# Mutating a minibinder against the acetylase RimI

The target is the ribosomal protein S18 acetylase RimI from Bacillaceae: MTIRNAKVEDARKIAELHIEGWRRAYDGIFPEDVLKELDVTDWTTWWSDMLQQSQVITKIVVSEYGTIVGVVSGGPLRDSFISGYDGELYAIYLAPEVQGTGLGRKLFLSMAGQLQEYGFTSMIVWLAVKNETRYFYEKYGPVEVKRVINQYGVEDAAYGYTLQNLTDIERT

The starting design is an 82-residue minibinder: MSSAELLELADLFLKTALFSEEESDELEEKYEEAEESYEEFVEEYGEDYTEVNENGLTMTEVYKKVRRLYNMFRILRYERKN

Backbone model:
Amino acid sequence: MTIRNAKVEDARKIAELHIEGWRRAYDGIFPEDVLKELDVTDWTTWWSDMLQQSQVITKIVVSEYGTIVGVVSGGPLRDSFISGYDGELYAIYLAPEVQGTGLGRKLFLSMAGQLQEYGFTSMIVWLAVKNETRYFYEKYGPVEVKRVINQYGVEDAAYGYTLQNLTDIERT
Amino acid sequence: MSSAELLELADLFLKTALFSEEESDELEEKYEEAEESYEEFVEEYGEDYTEVNENGLTMTEVYKKVRRLYNMFRILRYERKN
């Protein structure tokens, strides 16, 4: 499997991965009519625009068969109420067949490295407090910088990372 | 809201990748206006009103596109926190 920067022509395959992941994760949670209305053409257009933003970093994982099985995106911090941080990991999506293989760690660290290369010093990651992936993010020694209850009643936390510290942890 | 204004709103939902929380709140408010405007349209003309805009779309077809894209925006906004 290889990690590369996404190109605008990857937009549809990324959108397909994203929609499939969402439908699977939120079946029975979001209203069925909302999930049924998810349209790959709309999400392809959204991804195509995002991939053309010079300040957004998007990396994909391509399997040995040429299938996109993972995506990570990040860039400048979007939350205006968080001070002292400059970058953000926006999302990681993995196809089910590559979950639990350490690929999430590789994408997280790859994004951190790319942000650092572009001159960022820090990275925010938002996550649901009750999500089991929380333990993955806690392993890298974040500071909890904000906690909210979102519009769906889910408790979310923003974890802040110093990018140099992530590089140091990777070496150990 | 005219069909042209609704289609502009739909275009904004497609371009929300870097919107701030304040900009996202403004889009929520614009959608509420669009929903109220469409409800008024349906009360006066009905959902099956057949006149089309310059793109060949009825008002109901335009509104359904806006609603579909609003639902995508809601998901992406929720995801921004996860």
């Amino acid at each position: 499997m290889t990690i590369r920067n996404a190109k605008v022509e990857d937009a549809r395959k990324i959108a397909e991965l994203h929609i499939e992941g969402w439908r699977r994760a939120y079946d029975g949670i979001f209203p069925e009519d909302v999930l049924k209305e998810l349209d790959v053409t709309d999400w392809t257009t959204w991804w195509s625009d995002m991939l053309q933003q010079s300040q957004v970093i998007t990396k994909i994982v391509v399997s040995e068969y040429g299938t996109i099985v993972g995506v990570v995106s990040g860039g400048p911090l979007r939350d205006s109420f968080i001070s002292g941080y400059d970058g953000e990991l926006y999302a990681i999506y993995l196809a089910p067949e590559v979950q639990g293989t350490g690929l999430g760690r590789k994408l997280f660290l790859s994004m951190a490295g790319q942000l650092q290369e572009y001159g960022f010093t820090s990275m925010i990651v938002w996550l649901a407090v009750k999500n089991e992936t929380r333990y993955f993010y806690e392993k890298y020694g974040p500071v909890e910088v904000k906690r909210v209850i979102n519009q769906y009643g889910v408790e979310d936390a923003a974890y802040g990372y110093t990018l140099q510290n992530l590089t140091d942890i990777e070496r150990t | 809201m005219s069909s042209a204004e609704l289609l502009e709103l739909a275009d904004l939902f497609l371009k929300t990748a870097l919107f701030s929380e304040e900009e996202s709140d403004e889009l929520e408010e614009k959608y509420e206006e669009a929903e109220e405007s469409y409800e008024e349209f349906v009360e006066e003309y009905g959902e099956d009103y057949t006149e089309v805009n310059e793109n060949g779309l009825t008002m109901t077809e335009v509104y359904k596109k806006v609603r579909r894209l609003y639902n995508m925006f809601r998901i992406l906004r929720y995801e921004r926190k996860n």

The target's site combines aromatic residues (W22, F30, W43, W46) with acidic ones (E37, D39, D42). The binder meets it through helix 3, the end of helix 1 and the following loop. All structures and binding effects here are computed predictions, not measurements. Each candidate is built from the incumbent, the best design so far, and compared with it.

## N71D and I75L

In helix 3, N71 hydrogen-bonds to target E37, and I75 nestles among target W22, F30, L38 and W43. Will N71D and I75L strengthen binding?

No, predicted binding weakens. D71 loses the hydrogen bond, and L75 trades target L38 and W43 for V34. Charge repulsion, poorer fit or both may be responsible.

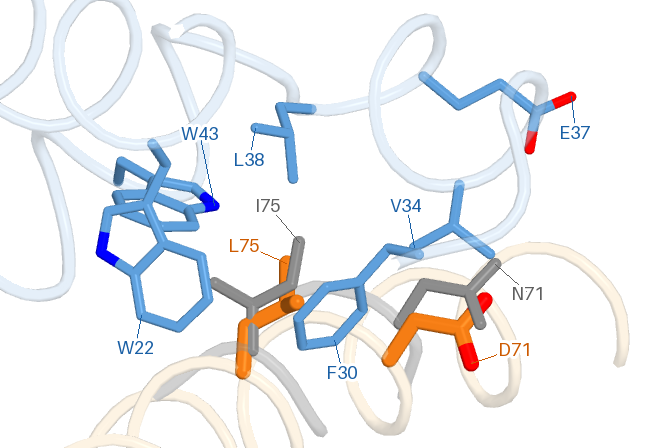
I75L and N71D beside target W22, E37 and W43, with old side chains gray, new ones orange and target residues blue. Throughout, dashed lines are the polar contacts of just the one model drawn; the text follows the consensus of the predictions, so the two can differ.

## T16A and M72A

Loop residue T16 hydrogen-bonds to target W46, while M72 in helix 3 lies against target D42, W43 and W46. With alanine at both, binding stays about equal: true or false?

False; it is predicted to be far worse. No reliable binding arrangement emerges, plausibly because both mutations strip contacts from target W46.

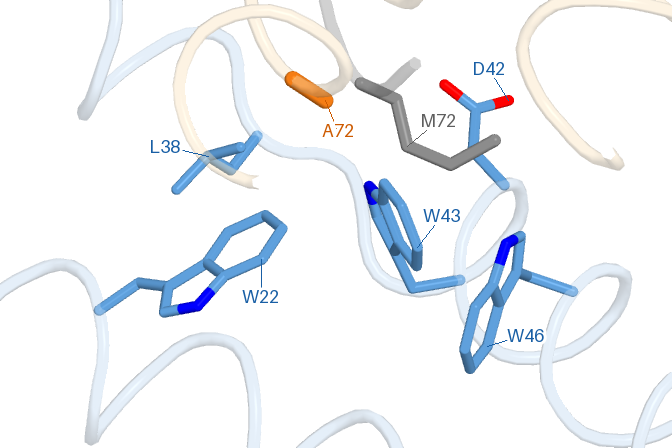
M72A beside target D42, W43 and W46.

## K15H and N71Y

K15 in helix 1 grazes target D49, and N71 contacts target V34 and E37. Could K15H and N71Y cost the binder some grip?

No, the modelled grip stays about the same, and the incumbent remains. H15 hydrogen-bonds to target D49, Y71 keeps only target V34, and the binder shifts. Gains and losses may cancel.

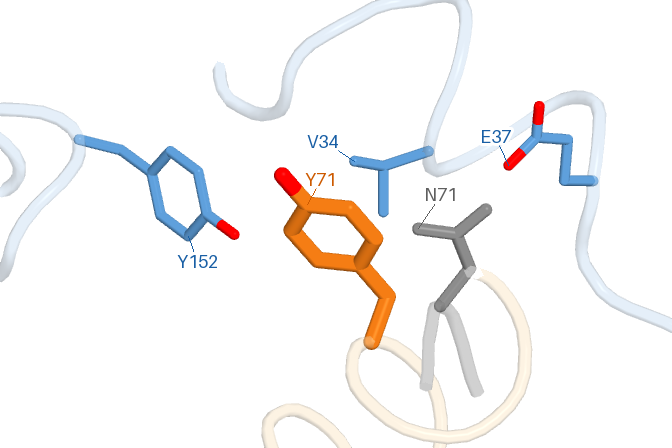
N71Y beside target V34, E37 and Y152.

## L14F

L14 in helix 1 rests on target D42 and T45. After L14F, how well does the design bind?

Less well, the prediction says. F14 leaves target D42 for W46 and D49, keeping T45. It may displace binder T16, which loses its hydrogen bond to target W46.

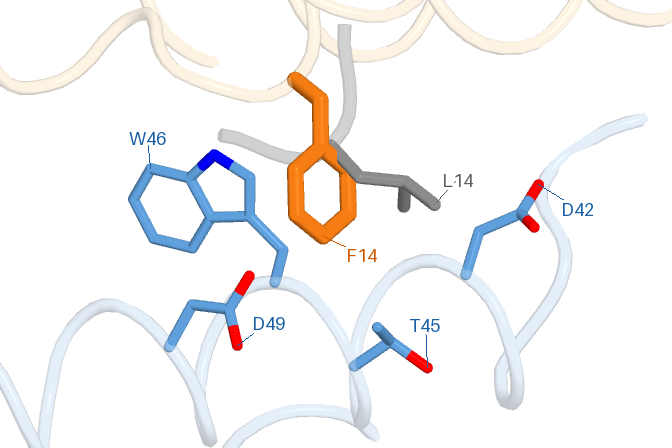
L14F beside target D42, T45, W46 and D49.

## F13Y, A17I, R80D and K81Y

F13 brushes target W46, and loop residue A17 contacts target W46, M50 and R78. Ending helix 3, R80 meets target R78, and K81 meets target W126 and D156. Will these four mutations tighten the interaction?

No, it is computed to weaken. The binder shifts, T16 loses its hydrogen bond, and D80 bonds to target Y26 but sits near D156, possibly repelling it. No single mutation can be blamed.

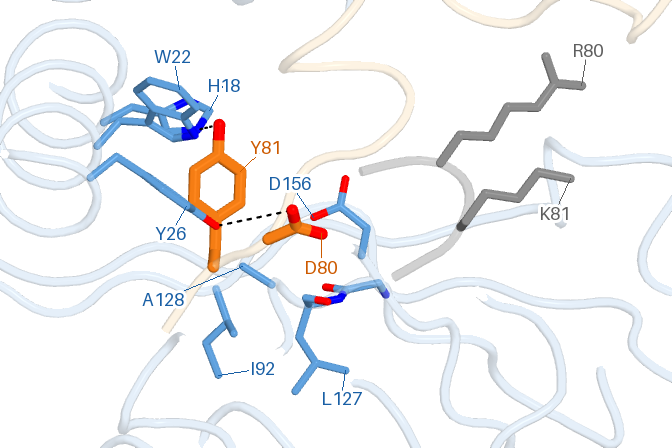
K81Y and R80D near target Y26, I92, W126 and D156, with the old binder overlaid on the new pose.

## K15A and R67M

K15 only skims target D49, whereas R67 in helix 3 forms a salt bridge with target E37. Is it true that K15A and R67M leave binding about equal?

No, predicted binding is far worse. Neither new residue holds a steady contact, and T16 again loses its bond. Removing two positive charges beside an acidic surface may explain the drop.

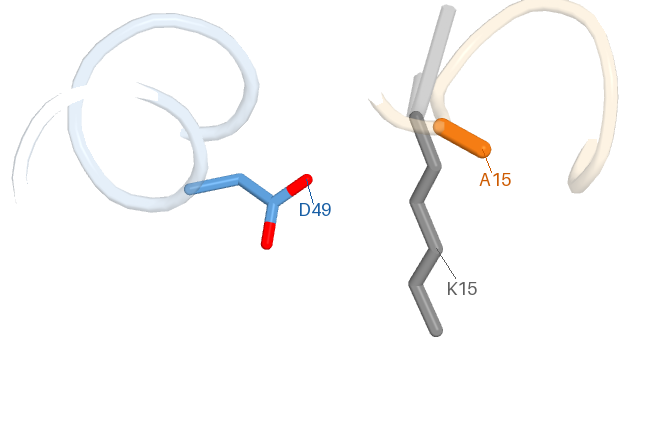
K15A beside target D49.

## L14K, K15R, M72Y and Y78V

L14 and K15 border target D42, T45 and D49. M72 touches target W43 and W46, and Y78, further along helix 3, touches target Y26, F30 and Y152. Could these mutations loosen the grip?

Yes, the expected grip loosens sharply, with no dependable pose. Tyrosine may be too bulky at position 72, though its effect is not isolated.

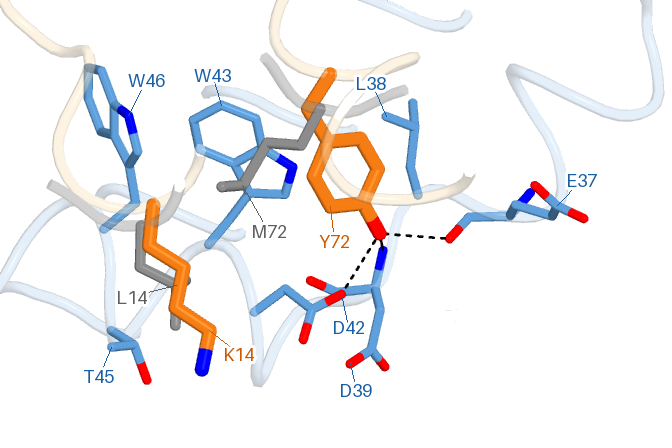
M72Y and L14K beside target D42, W43, T45 and W46.

## L18S, L69N, I75D and R77N

Loop residue L18 contacts target Q53, Q55, V56 and Y90. L69 meets target D42, I75 sits among the aromatics, and R77 grazes target Q151. How well does the design bind after these mutations?

Far less well, by prediction, and its placement is uncertain. Losing three hydrophobic side chains and putting a charge among aromatic rings are both likely costs.

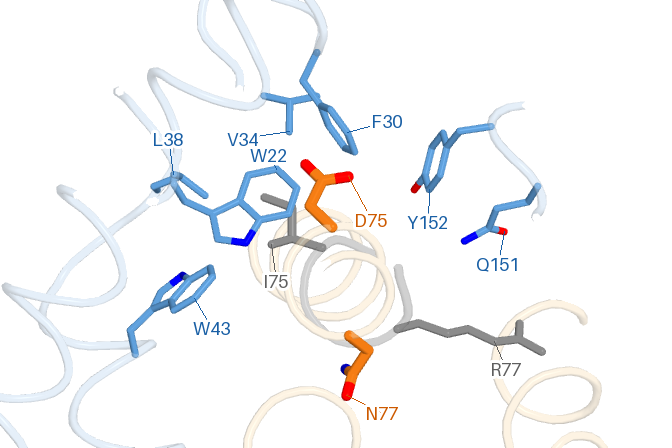
I75D and R77N near target W22, W43 and Q151, with the variant overlaid on the earlier pose.

## A17L, N71T, M72Y and I75L

A17 and M72 both touch target W46, N71 bonds to target E37, and I75 contacts target W22 and W43. Will this combination engage the target more strongly?

No, computed binding is far weaker, without a convincing pose. Larger residues at 17 and 72 may crowd target W46.

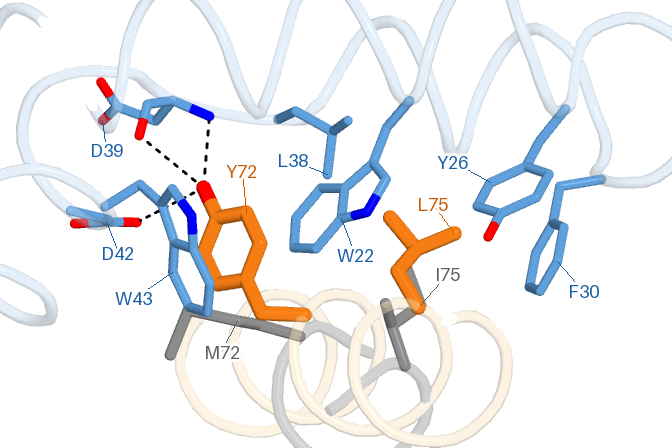
M72Y and I75L beside target W22, F30, D42 and W43.

## R67K, R68E, I75L and L76R

R67 pairs with target E37, and R68 with target D39 and D42. I75 and L76 share target W43, and L76 also reaches target W46. This candidate matches the incumbent: true or false?

False; it is predicted to bind far worse and cannot be placed reliably. Arginine against the tryptophans is one plausible cause among several.

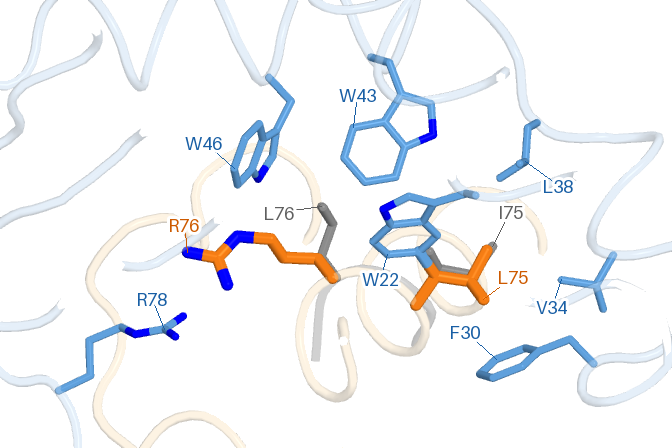
I75L and L76R beside target W22, W43 and W46.

## Y78Q

The binder's Y78 leans on target Y26, F30 and Y152. Could Y78Q cost some grip?

No, the predicted grip tightens, and this becomes the incumbent. Q78 only brushes target N150 and Y152, binder E28 gains target Q151, and binder N71 and E79 lose hydrogen bonds. These contacts do not explain the gain.

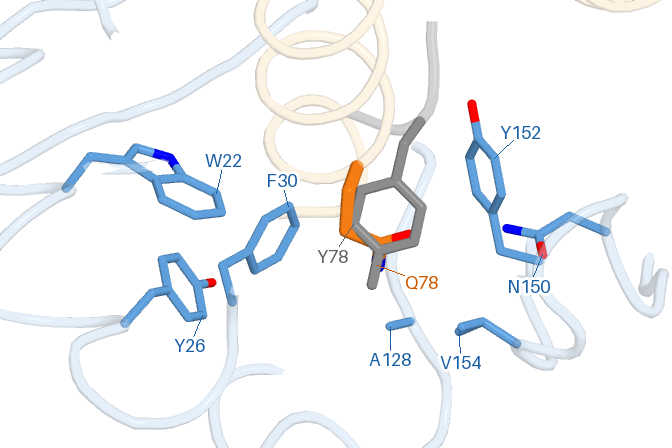
Y78Q beside target Y26, F30, N150 and Y152.

## L14Y

L14 still rests on target D42 and T45. After L14Y, how well does the design bind?

It is expected to bind far less well. Y14 hydrogen-bonds to target D49 and the backbone of T45 and W46. The binder shifts and T16 loses its bond, suggesting that the ring disturbs the loop in this placement.

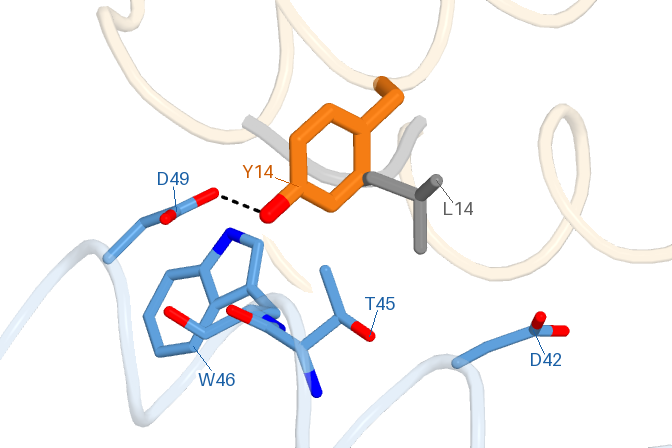
L14Y beside target D42, T45, W46 and D49.

## L14Y and S24L

L14 contacts target D42 and T45, while S24 in helix 2 has no steady target contact. Will L14Y with S24L strengthen binding?

Yes, predicted binding improves, and both mutations carry forward. Y14 now keeps both contacts and hydrogen-bonds to target D42. Only S24L separates this candidate from the previous one, yet L24 makes no lasting target contact. It may act indirectly, perhaps by stabilizing helix 2.

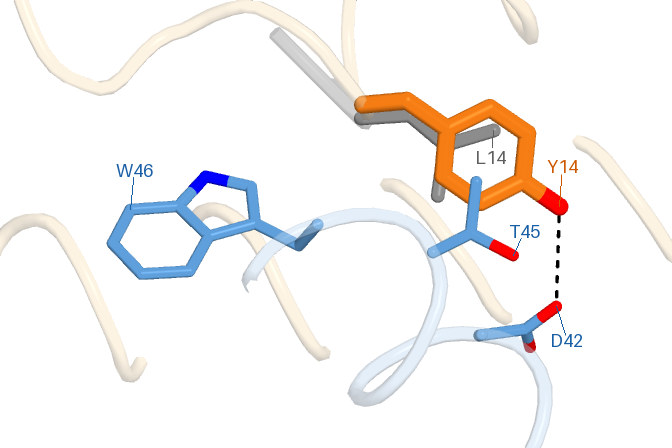
L14Y beside target D42, T45 and W46.

## R68E, I75V, Q78Y and K81R

In the incumbent, R68 pairs with target D42, and I75 touches target W22 and W43. Q78 has no steady partner, and K81 meets target W126 and D156. These mutations leave binding about equal: true or false?

False; modelled binding improves, and all four are kept. V75 contacts target W22, F30, L38 and W43, and the restored Y78 spreads across target W22, Y26, I29, F30 and Y152. R81 adds a salt bridge to target D79 and a backbone hydrogen bond to target A128. E68 faces like charges, but binder K65 now pairs with target D42. The smaller valine may let the tyrosine settle, though no mutation earns the credit alone.

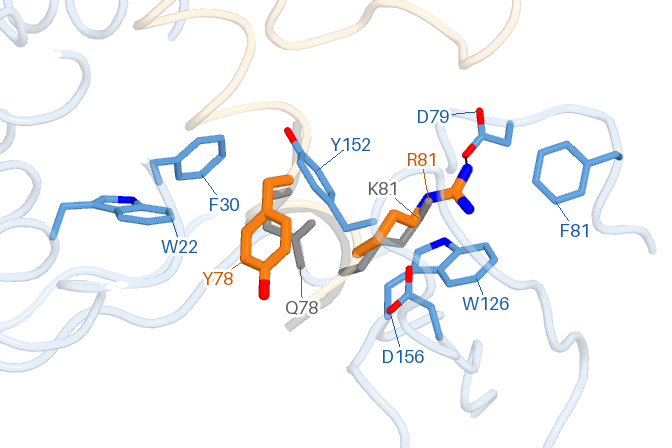
K81R and Q78Y beside target W22, F30, D79, W126 and Y152.

## Y14H

Y14 lies on target D42 and T45, hydrogen-bonding to the former. Could Y14H loosen the grip?

No, the computed grip is about the same, so the incumbent stays. H14 keeps the packing without the hydrogen bond, suggesting that placement matters more than that bond.

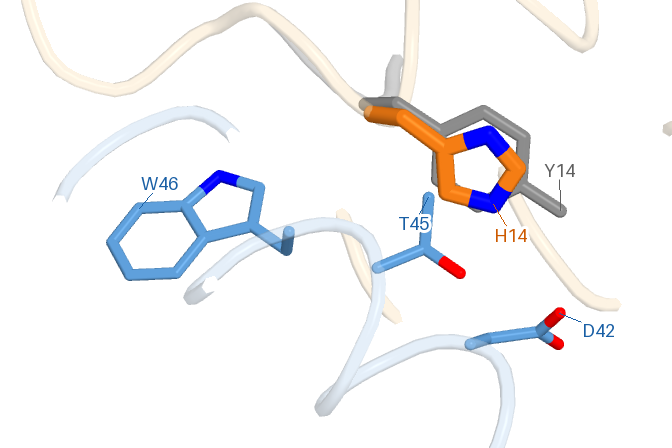
Y14H beside target D42, T45 and W46.

## Y78K

Y78 covers target W22, Y26, I29, F30 and Y152. After Y78K, how well does the design bind?

Far less well, according to the prediction, which yields no trustworthy pose. Since neutral glutamine is accepted in an earlier background, a charge on this nonpolar patch may matter more than the missing ring.

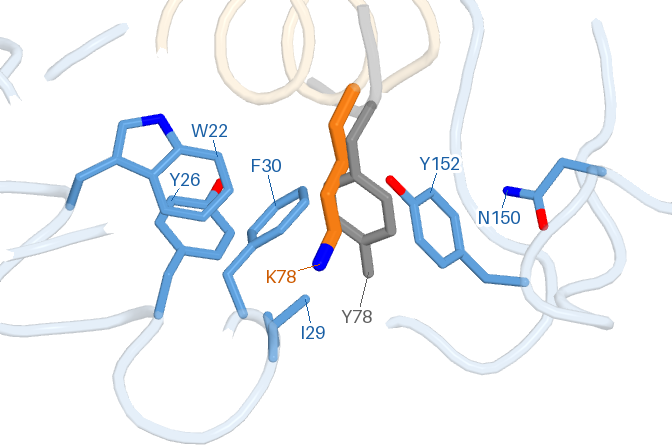
Y78K near target W22, Y26, F30 and Y152, with the variant overlaid on the earlier pose.

## What the predictions favor

The best design carries L14Y, S24L, R68E, I75V and K81R, and is predicted to bind far better than the start: MSSAELLELADLFYKTALFSEEELDELEEKYEEAEESYEEFVEEYGEDYTEVNENGLTMTEVYKKVRELYNMFRVLRYERRN

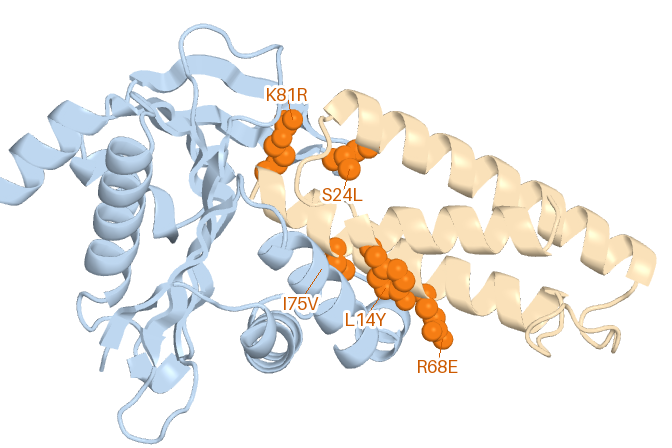
The final complex, with the target pale blue, the binder pale orange and side chains that differ from the start as orange spheres.

The predictions favor a hydrophobic face on helix 3, with M72, V75 and L76 against the target's tryptophans. Position 78 takes tyrosine or glutamine, depending on its neighbors. Around this core, binder K65, R67 and R81 pair with target acids, N71 hydrogen-bonds to target E37, and E79 to target H18, W22 and Y93.

At position 14, they favor a side chain that stays on target D42 and T45: leucine, or tyrosine or histidine alongside L24. The loop keeps its hydrogen-bonding T16, small A17 and hydrophobic L18.

They disfavor losing the bond between binder T16 and target W46, replacing M72, removing the positive charge at 67, using leucine at 75, or putting charges at 75, 76 or 78. Most of these cautions come from combined mutations, so individual blame remains uncertain.